# Fitting a minibinder to an HPr phosphocarrier protein

A histidine, the kind of residue that HPr proteins use to relay phosphoryl groups, sits in a loop of this target, an HPr family phosphocarrier protein from the PVC group.

Target sequence: MPFVSRDIVVSNKLGLHARPAMQFVDLANQFASNITVRKAAIPAGANPDEQPAEDAVDADGKSVMQMIILAATEGTTLKIEAEGEDAEKAVRELAELFDSKFGEE

Starting minibinder, 85 residues: SILRRAVDAYRIEIEAYYAAGKNKEMVASVREMIDYLAQRVFPDSPRIQHLLGETRATLEEHKKSPVIVMRLAKFLVSLYPDNAN

In silico complex, binder last:
């Protein structure tokens, strides 16, 4: 099974609140691939305020609730992973959604 | 509106319980807010009803984590935004 992984940065000002989370999940559900989203590892010496152990959960990219509990704010680096026949297309289109700021500022 | 005032009242109450460390009361308030949204604010939206059902299940699974419960509360507030028309 093809596996694709890509880092993206949350660039819309409000982050992954309800509307962007629903947009992401609506797009993700168009693909057969399994999609996982997680926060990328925090670089050494970076912001220590971003190390809560309870938030270290992989999110099913097809679940609005799991995407919401990631609490991805502007500036957060996420890793999008897809596994399946359409994994490359899925990651490309989902990353483009982030790059377009979900149609927000 | 009356509905917005109710949603704001839940938000304020939940934030107060979170700040006070009253997790059981916080969880109870989130349950009530879910029911209120389902019955009064979005009675005729199948998609929102499904999301509220998922939120309810997620709350019960993670109710011992105040951080996750607060993230669910913030999601519920965002379903009825200040400038929704």
């Amino acid at each position: 099974m093809p596996f694709v992984s890509r880092d993206i940065v949350v660039s819309n000002k409000l982050g992954l609140h309800a509307r962007p989370a629903m947009q992401f999940v609506d797009l993700a559900n168009q693909f057969a691939s399994n999609i996982t989203v997680r926060k990328a590892a925090i670089p050494a010496g970076a912001n220590p305020d971003e190390q809560p152990a309870e938030d270290a959960v992989d999110a099913d990219g097809k679940s609005v609730m799991q995407m919401i509990i990631l609490a991805a704010t502007e500036g957060t680096t996420l890793k999008i992973e897809a596994e399946g026949e359409d994994a490359e297309k899925a990651v490309r289109e989902l990353a483009e959604l982030f790059d377009s700021k979900f149609g927000e500022e | 509106s009356i509905l917005r005032r109710a949603v704001d009242a839940y938000r304020i109450e939940i934030e107060a319980y979170y700040a006070a460390g009253k997790n059981k009361e916080m969880v109870a308030s989130v349950r009530e807010m879910i029911d209120y949204l389902a019955q009064r604010v979005f009675p005729d939206s199948p998609r929102i009803q499904h999301l509220l059902g998922e939120t309810r299940a997620t709350l019960e699974e993670h109710k011992k984590s105040p951080v996750i419960v607060m993230r669910l509360a913030k999601f519920l507030v965002s379903l009825y935004p200040d400038n929704a028309n």

All structures and binding effects here are computed, and none has been checked by experiment.

The starting design uses helices 3 and 4 to meet a largely hydrophobic target surface that includes Ala18, Val64, Met65, Ile68 and Ile69. Each variant is made from, and compared with, the current lead, meaning the best design so far.

## Near the target's Ala18 to Asp26 helix

What does Arg47Leu do in binder helix 3? Predicted affinity falls. The arginine forms a salt bridge with target Asp26, which leucine cannot do, and the variant has no reliably modelled binding position. The charge pair probably helps to orient the starting design, which stays the current lead.

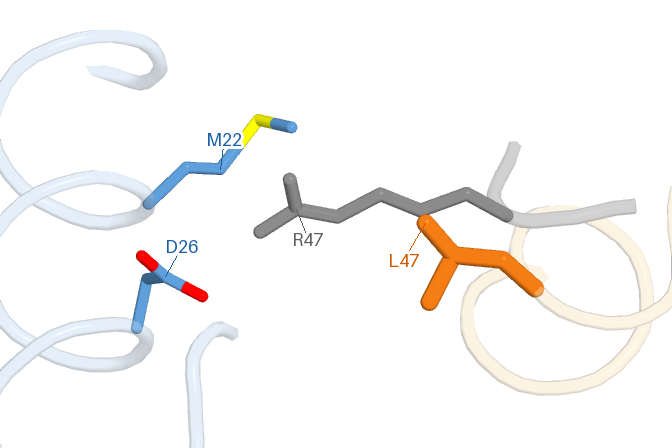
Arg47Leu is shown with the old side chain gray, the new one orange, and target Met22 and Asp26 blue. The close-ups each come from a single predicted structure, whose polar contacts are dashed; a bond that most other predictions lack is treated as absent in the text.

How does Leu79Glu fare in helix 4? It gives a poorer predicted binder. Although the leucine has no consistent target contact, the docking becomes uncertain with glutamate. Lost contacts cannot explain this, but a charge may be unwelcome near target Ala18 and Met22.

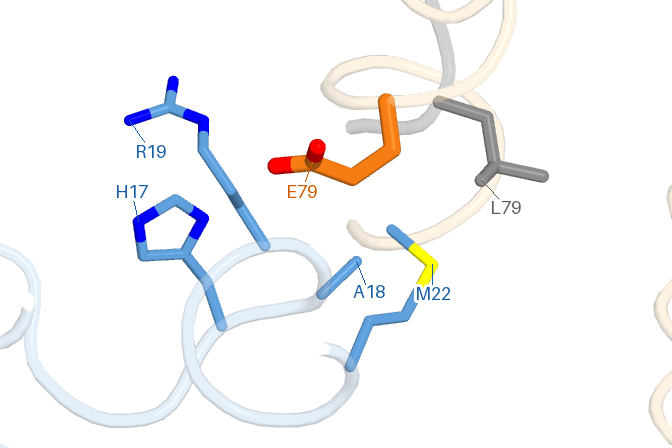
Leu79Glu appears with target His17, Ala18, Arg19 and Met22.

## Facing target Ile69, and away from the interface

What follows from Arg71Val in helix 4? Predicted affinity is about unchanged. Arginine hydrogen-bonds to the backbone of target Ile69 and rests against Ile69 and Ala71, whereas valine meets target Ile68. Binder Phe75 also loses touch with target Val64. The new hydrophobic contact may offset these losses, but the replacement is not kept.

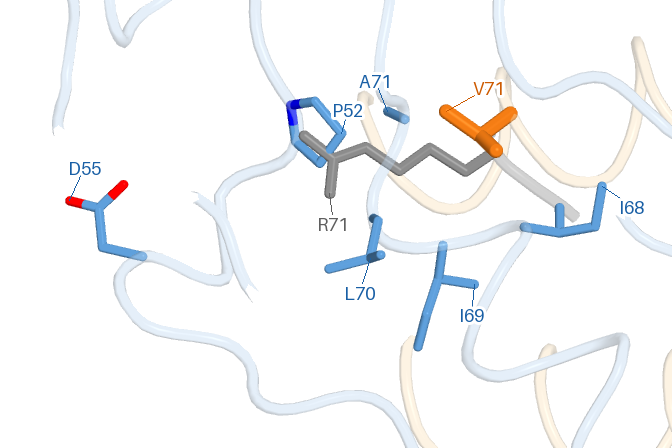
Arg71Val is shown among target residues including Ile68, Ile69 and Ala71.

Does Ala20Gln in helix 1 make a difference? The modelled interaction stays about as strong. Neither side chain engages the target consistently, and binder Phe75 again parts from target Val64 at no evident cost. The starting design remains the current lead.

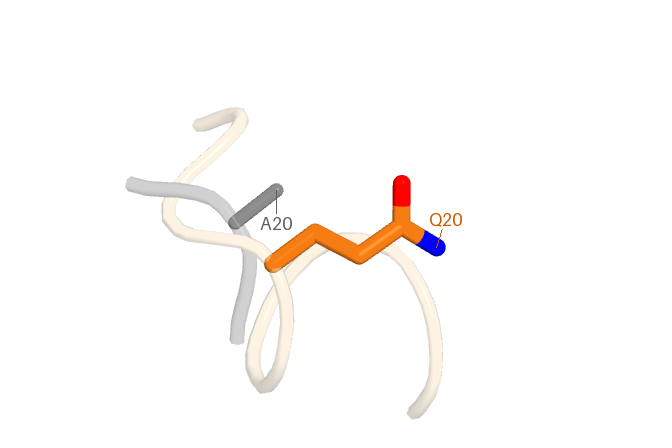
Ala20Gln is shown with no target residue near enough to draw.

## The end of binder helix 4

What happens with Asn83Phe? Predicted affinity rises sharply, and this variant becomes the current lead. Asparagine has no steady partner, while phenylalanine lies against target Met22, whose flexible, nonpolar side chain suits an aromatic ring. Binder Asp82 gains hydrogen bonds to target His17 and the Arg19 backbone, and binder Leu51 reaches target Met65, although binder Phe75 leaves target Val64. The benefit may come both from the ring and from better seating of its neighbours.

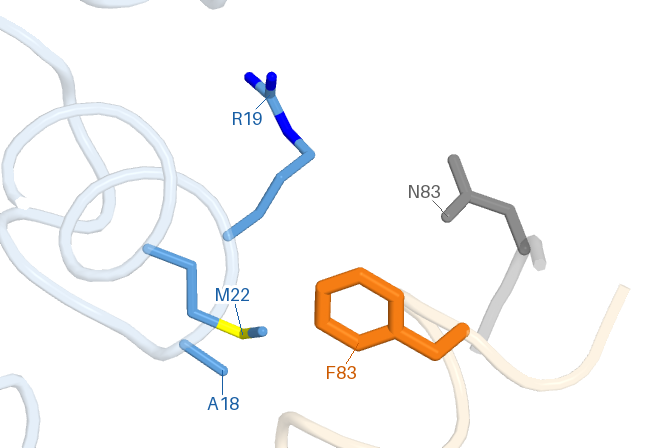
Asn83Phe is shown by target Ala18, Arg19 and Met22, with the old binder laid onto the new pose.

And what does Pro81Asp do? It gives a far better predicted binder and joins Asn83Phe in the current lead. Neither residue makes a lasting target contact, so the effect appears indirect. The backbone of binder Asp82 gains a hydrogen bond to target Arg19, and binder Ile68 now touches target Glu54. Proline restricts the backbone and lacks an amide hydrogen, so removing it may let the helix end settle more favorably.

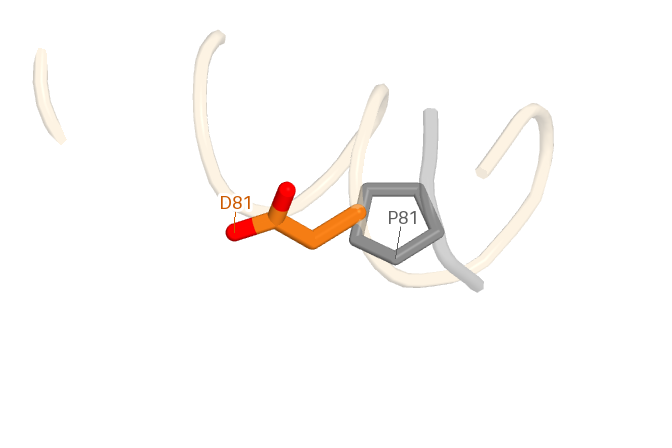
Pro81Asp is shown with no target residue within drawing range.

## Around target Val64, Met65 and Ile68

How does Thr55Trp in helix 3 compare? The modelled interaction gets much weaker. Threonine only grazes target Met65, while tryptophan presses on both Met65 and Ile68 of the target. However, binder Phe75 trades target Met65 for Leu16 and His17, and binder Arg71 loses its packing against target Ile69. The bulky ring seems to make its contacts by disturbing those of other residues.

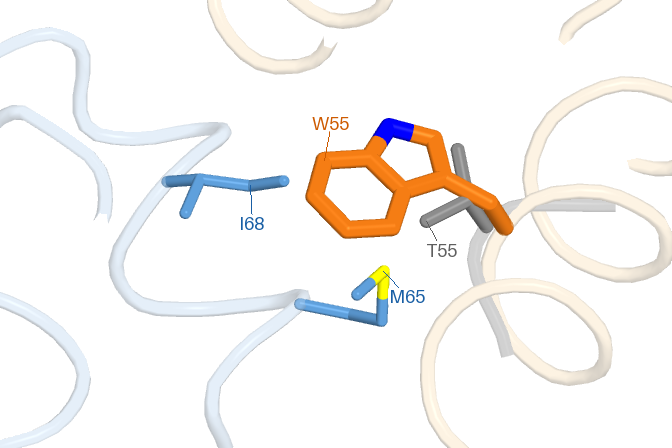
Thr55Trp appears beside target Met65 and Ile68.

What about Leu51Tyr, one helical turn away? Predicted affinity decreases. Tyrosine touches target Met22 and Val64 just as leucine does, and binder Phe75 regains target Val64, so the contacts leave the decline unexplained. A rigid ring with a polar tip may fit this nonpolar spot less well.

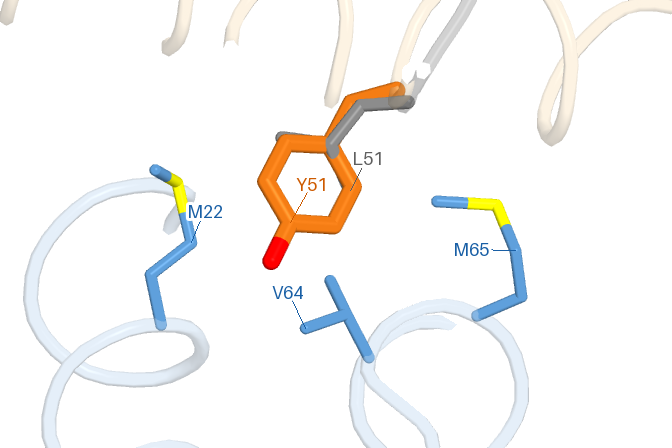
Leu51Tyr is shown with target Met22, Val64 and Met65.

What is the effect of Phe75Glu in helix 4? The variant is a far poorer predicted binder. Phenylalanine nestles against target Ala18, Met65 and Ile68, and with glutamate no dependable arrangement of the complex emerges. A carboxylate here would probably shed water without finding a compensating partner.

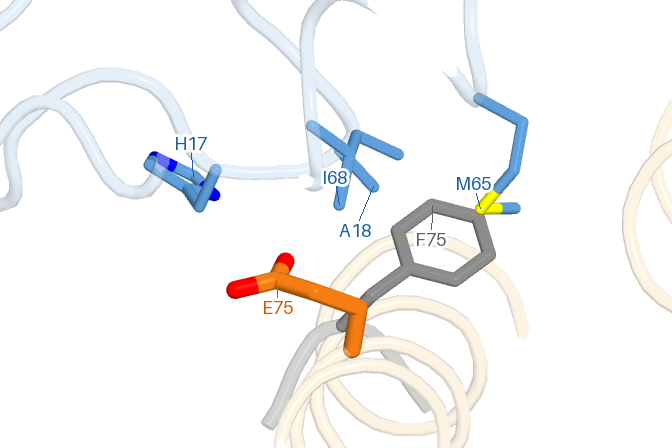
Phe75Glu is shown with target His17, Ala18, Met65 and Ile68.

Does Thr58Ala in helix 3 alter the picture? Predicted affinity holds roughly level, and the current lead stands. Alanine preserves threonine's contact with target Met65, while binder Leu72 and Phe75 pick up target Ile69 and Val64, respectively. The threonine hydroxyl appears dispensable.

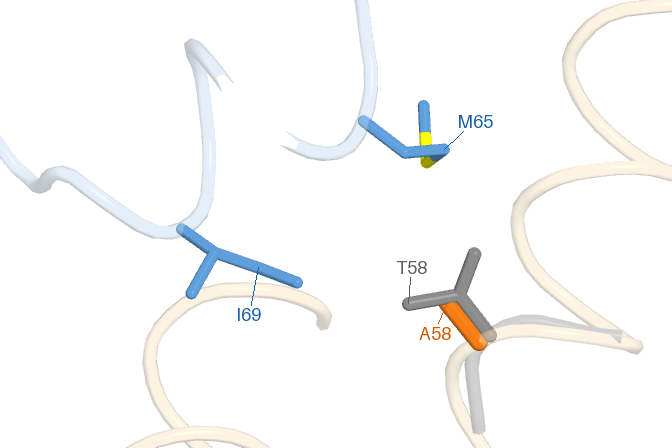
Thr58Ala appears near target Met65 and Ile69.

## From target Glu54 across to His17

What comes of Ser65Asn, in the binder loop before helix 4? The modelled interaction hardly changes, and serine is retained. Asparagine does not reproduce serine's hydrogen bond to target Glu54, and binder Ile68 also loses that partner. Such a bond may be worth little because water can take its place.

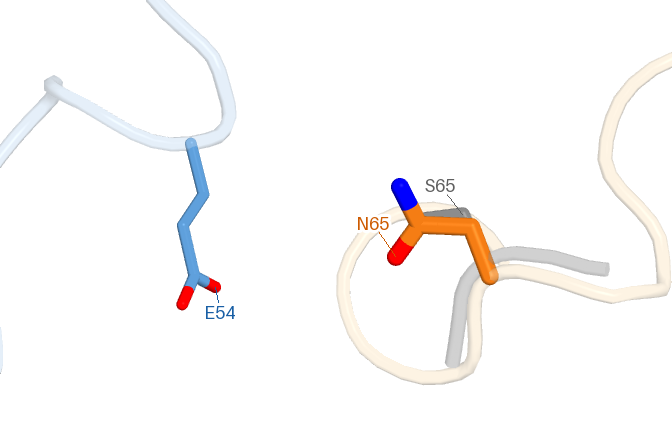
Ser65Asn is shown beside target Glu54.

How does Phe75Asp turn out? Predicted affinity falls steeply. The ring's contacts with target Ala18, Met65 and Ile68 give way to an uncertain binding position. As with glutamate, the likely cause is exchanging a broad hydrophobic surface for a charge.

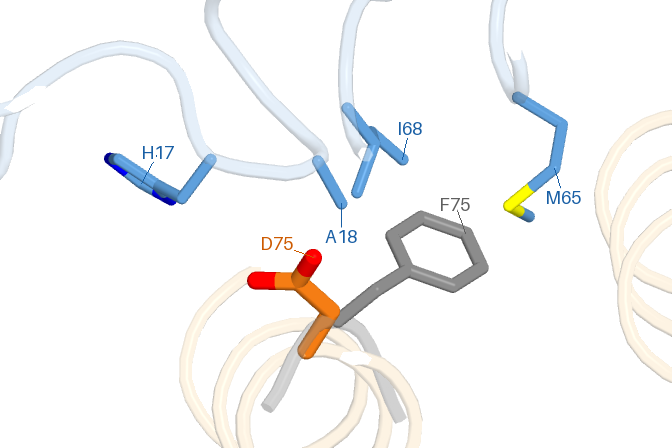
Phe75Asp appears with target His17, Ala18, Met65 and Ile68.

What does Asp82Glu do in helix 4? It makes a much poorer predicted binder. Aspartate hydrogen-bonds to target His17 and the Arg19 backbone. Glutamate loses those bonds, though it touches both residues, keeps the bond from its own backbone to Arg19 and adds a salt bridge with that arginine. Since the charge is the same, the shorter side chain's geometry seems to be what matters.

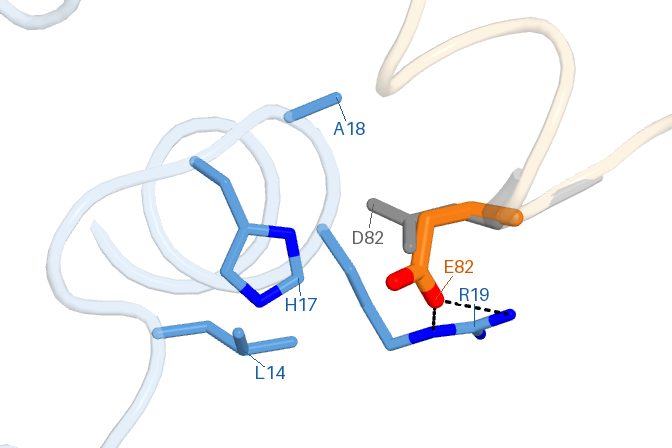
Asp82Glu is shown with target Leu14, His17, Ala18 and Arg19.

## The start of binder helix 4

Where does Arg71Trp take the design? The modelled interaction gets far weaker. In the current lead, arginine forms a salt bridge with target Asp55, bonds to the Ile69 backbone and leans on Ile69 and Ala71, while lying near the like-charged target Lys39. Tryptophan touches only target Ala71 and Thr73, and binder Ser65 loses its bond to target Glu54. Valine's neutral result in the starting design suggests that the ring's bulk matters more than the missing arginine.

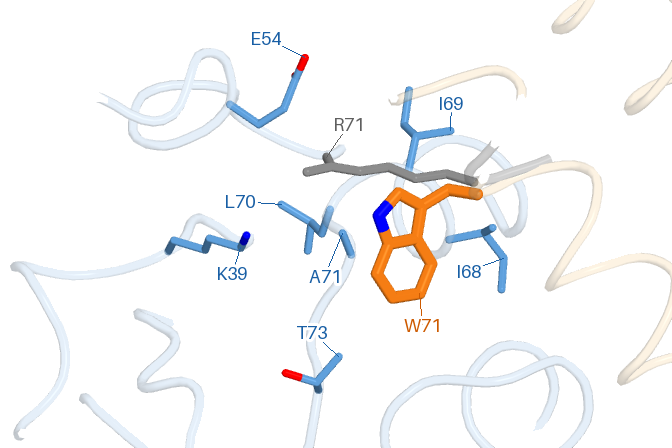
Arg71Trp appears among target residues including Lys39, Ile69, Ala71 and Thr73.

And Arg71Thr at the same position? Predicted affinity stays about the same, so the current lead is retained. Threonine exchanges arginine's network for a contact with target Ile68, and binder Ser65 and Ile68 both disengage from target Glu54. Arginine's attractions may be partly cancelled by repulsion from target Lys39, making them cheap to give up.

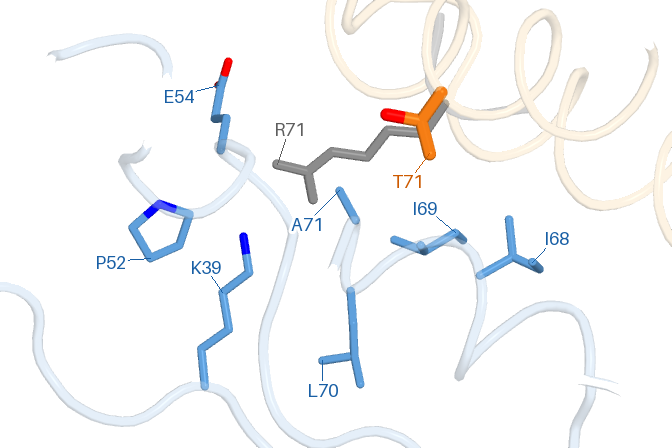
Arg71Thr appears among target residues including Lys39, Glu54 and Ile68.

What results from Val67Glu? It is a comparable predicted binder and is not carried forward. Valine rests on target Pro52 and Glu54, whereas glutamate finds no regular partner, and binder Ser65 again loses its hydrogen bond. This edge of the interface seems to contribute little.

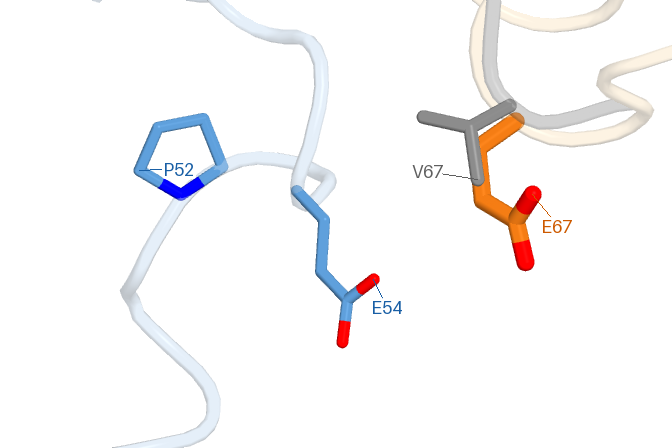
Val67Glu is shown near target Pro52 and Glu54.

## Along the contact face of helix 4

How does the design respond to Ser78Ala? Predicted affinity decreases greatly. Serine sits against target His17 and hydrogen-bonds to the Ala18 backbone, while alanine merely brushes both residues. Binder Leu79 also loses target Ala18, and binder Ile68 loses target Glu54. The small hydroxyl probably secures the binder where the target's loop enters a helix.

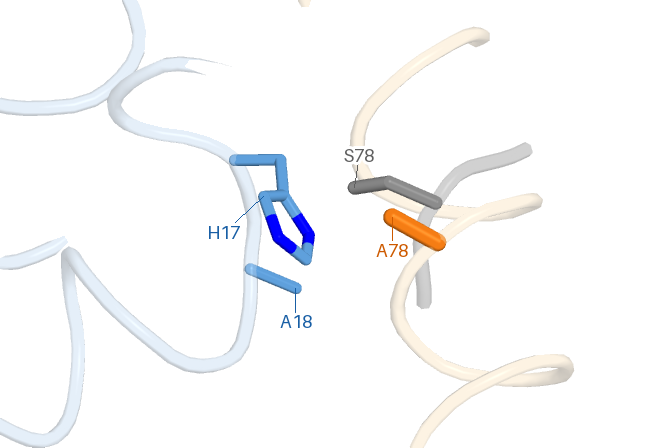
Ser78Ala appears beside target His17 and Ala18.

What does Arg71Val do now that Phe83 and Asp81 are in the binder? The modelled interaction is again about equally strong, leaving the current lead in place. Valine touches target Ile68 and Ala71 but gives up the salt bridge to Asp55 and the bond to the Ile69 backbone. As with threonine, a compact side chain appears sufficient.

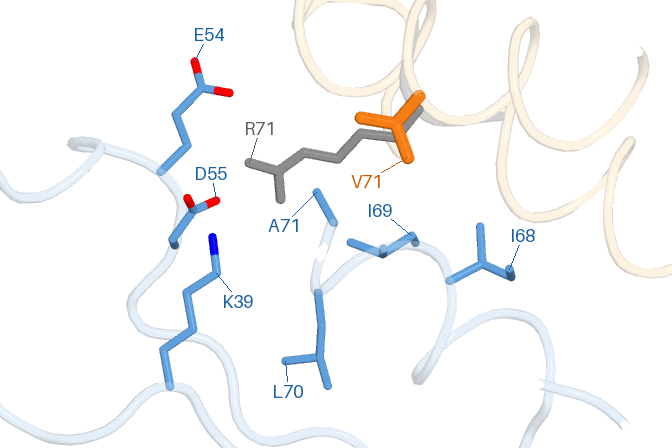
Arg71Val is shown among target residues including Asp55, Ile68, Ile69 and Ala71.

What happens with Phe75Arg? The result is a far poorer predicted binder. Where phenylalanine covers target Ala18, Met65 and Ile68, arginine leaves the complex without a trustworthy arrangement. Together with the acidic replacements, this suggests that the patch disfavors charge of either sign.

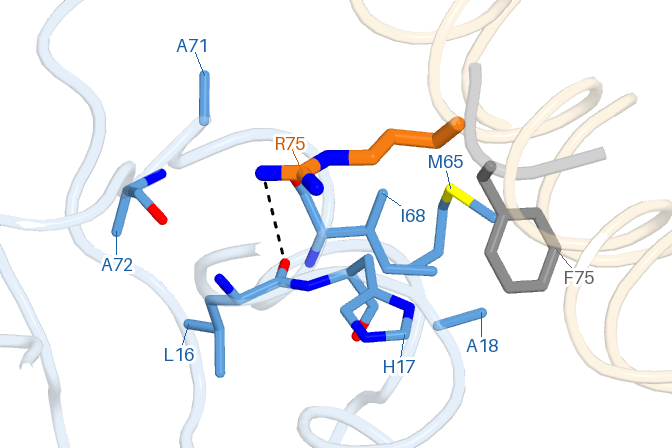
Phe75Arg appears among target residues including Ala18, Met65 and Ile68.

## The whole interface

The best design overall is Asn83Phe + Pro81Asp, a far better predicted binder than the start, with a confidently modelled interface.

Final sequence: SILRRAVDAYRIEIEAYYAAGKNKEMVASVREMIDYLAQRVFPDSPRIQHLLGETRATLEEHKKSPVIVMRLAKFLVSLYDDFAN

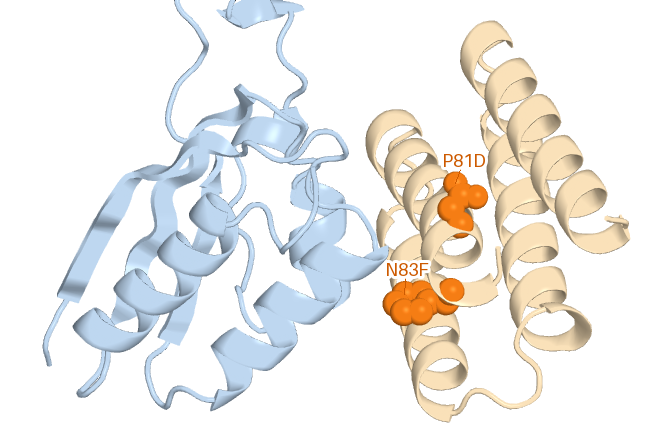
The final complex is shown with the target pale blue, the binder pale orange, and the side chains of Asn83Phe + Pro81Asp as orange spheres.

The predictions favor a hydrophobic centre, with binder Phe75 against target Ala18, Met65 and Ile68, binder Phe83 against target Arg19 and Met22, and leucines at binder positions 51 and 79. Beside it, they favor short polar side chains, Ser78 and Asp82, that hydrogen-bond to the target's His17 to Arg19 segment. They also prefer binder Arg47 opposite target Asp26, and aspartate over proline at binder position 81.

Binder positions 20, 58, 65 and 67 tolerate the replacements tried, and position 71 accepts arginine, valine or threonine. The models argue against a charge at 75 or 79, tryptophan at 55 or 71, tyrosine at 51, a longer acid at 82, and removal of the hydroxyl at 78.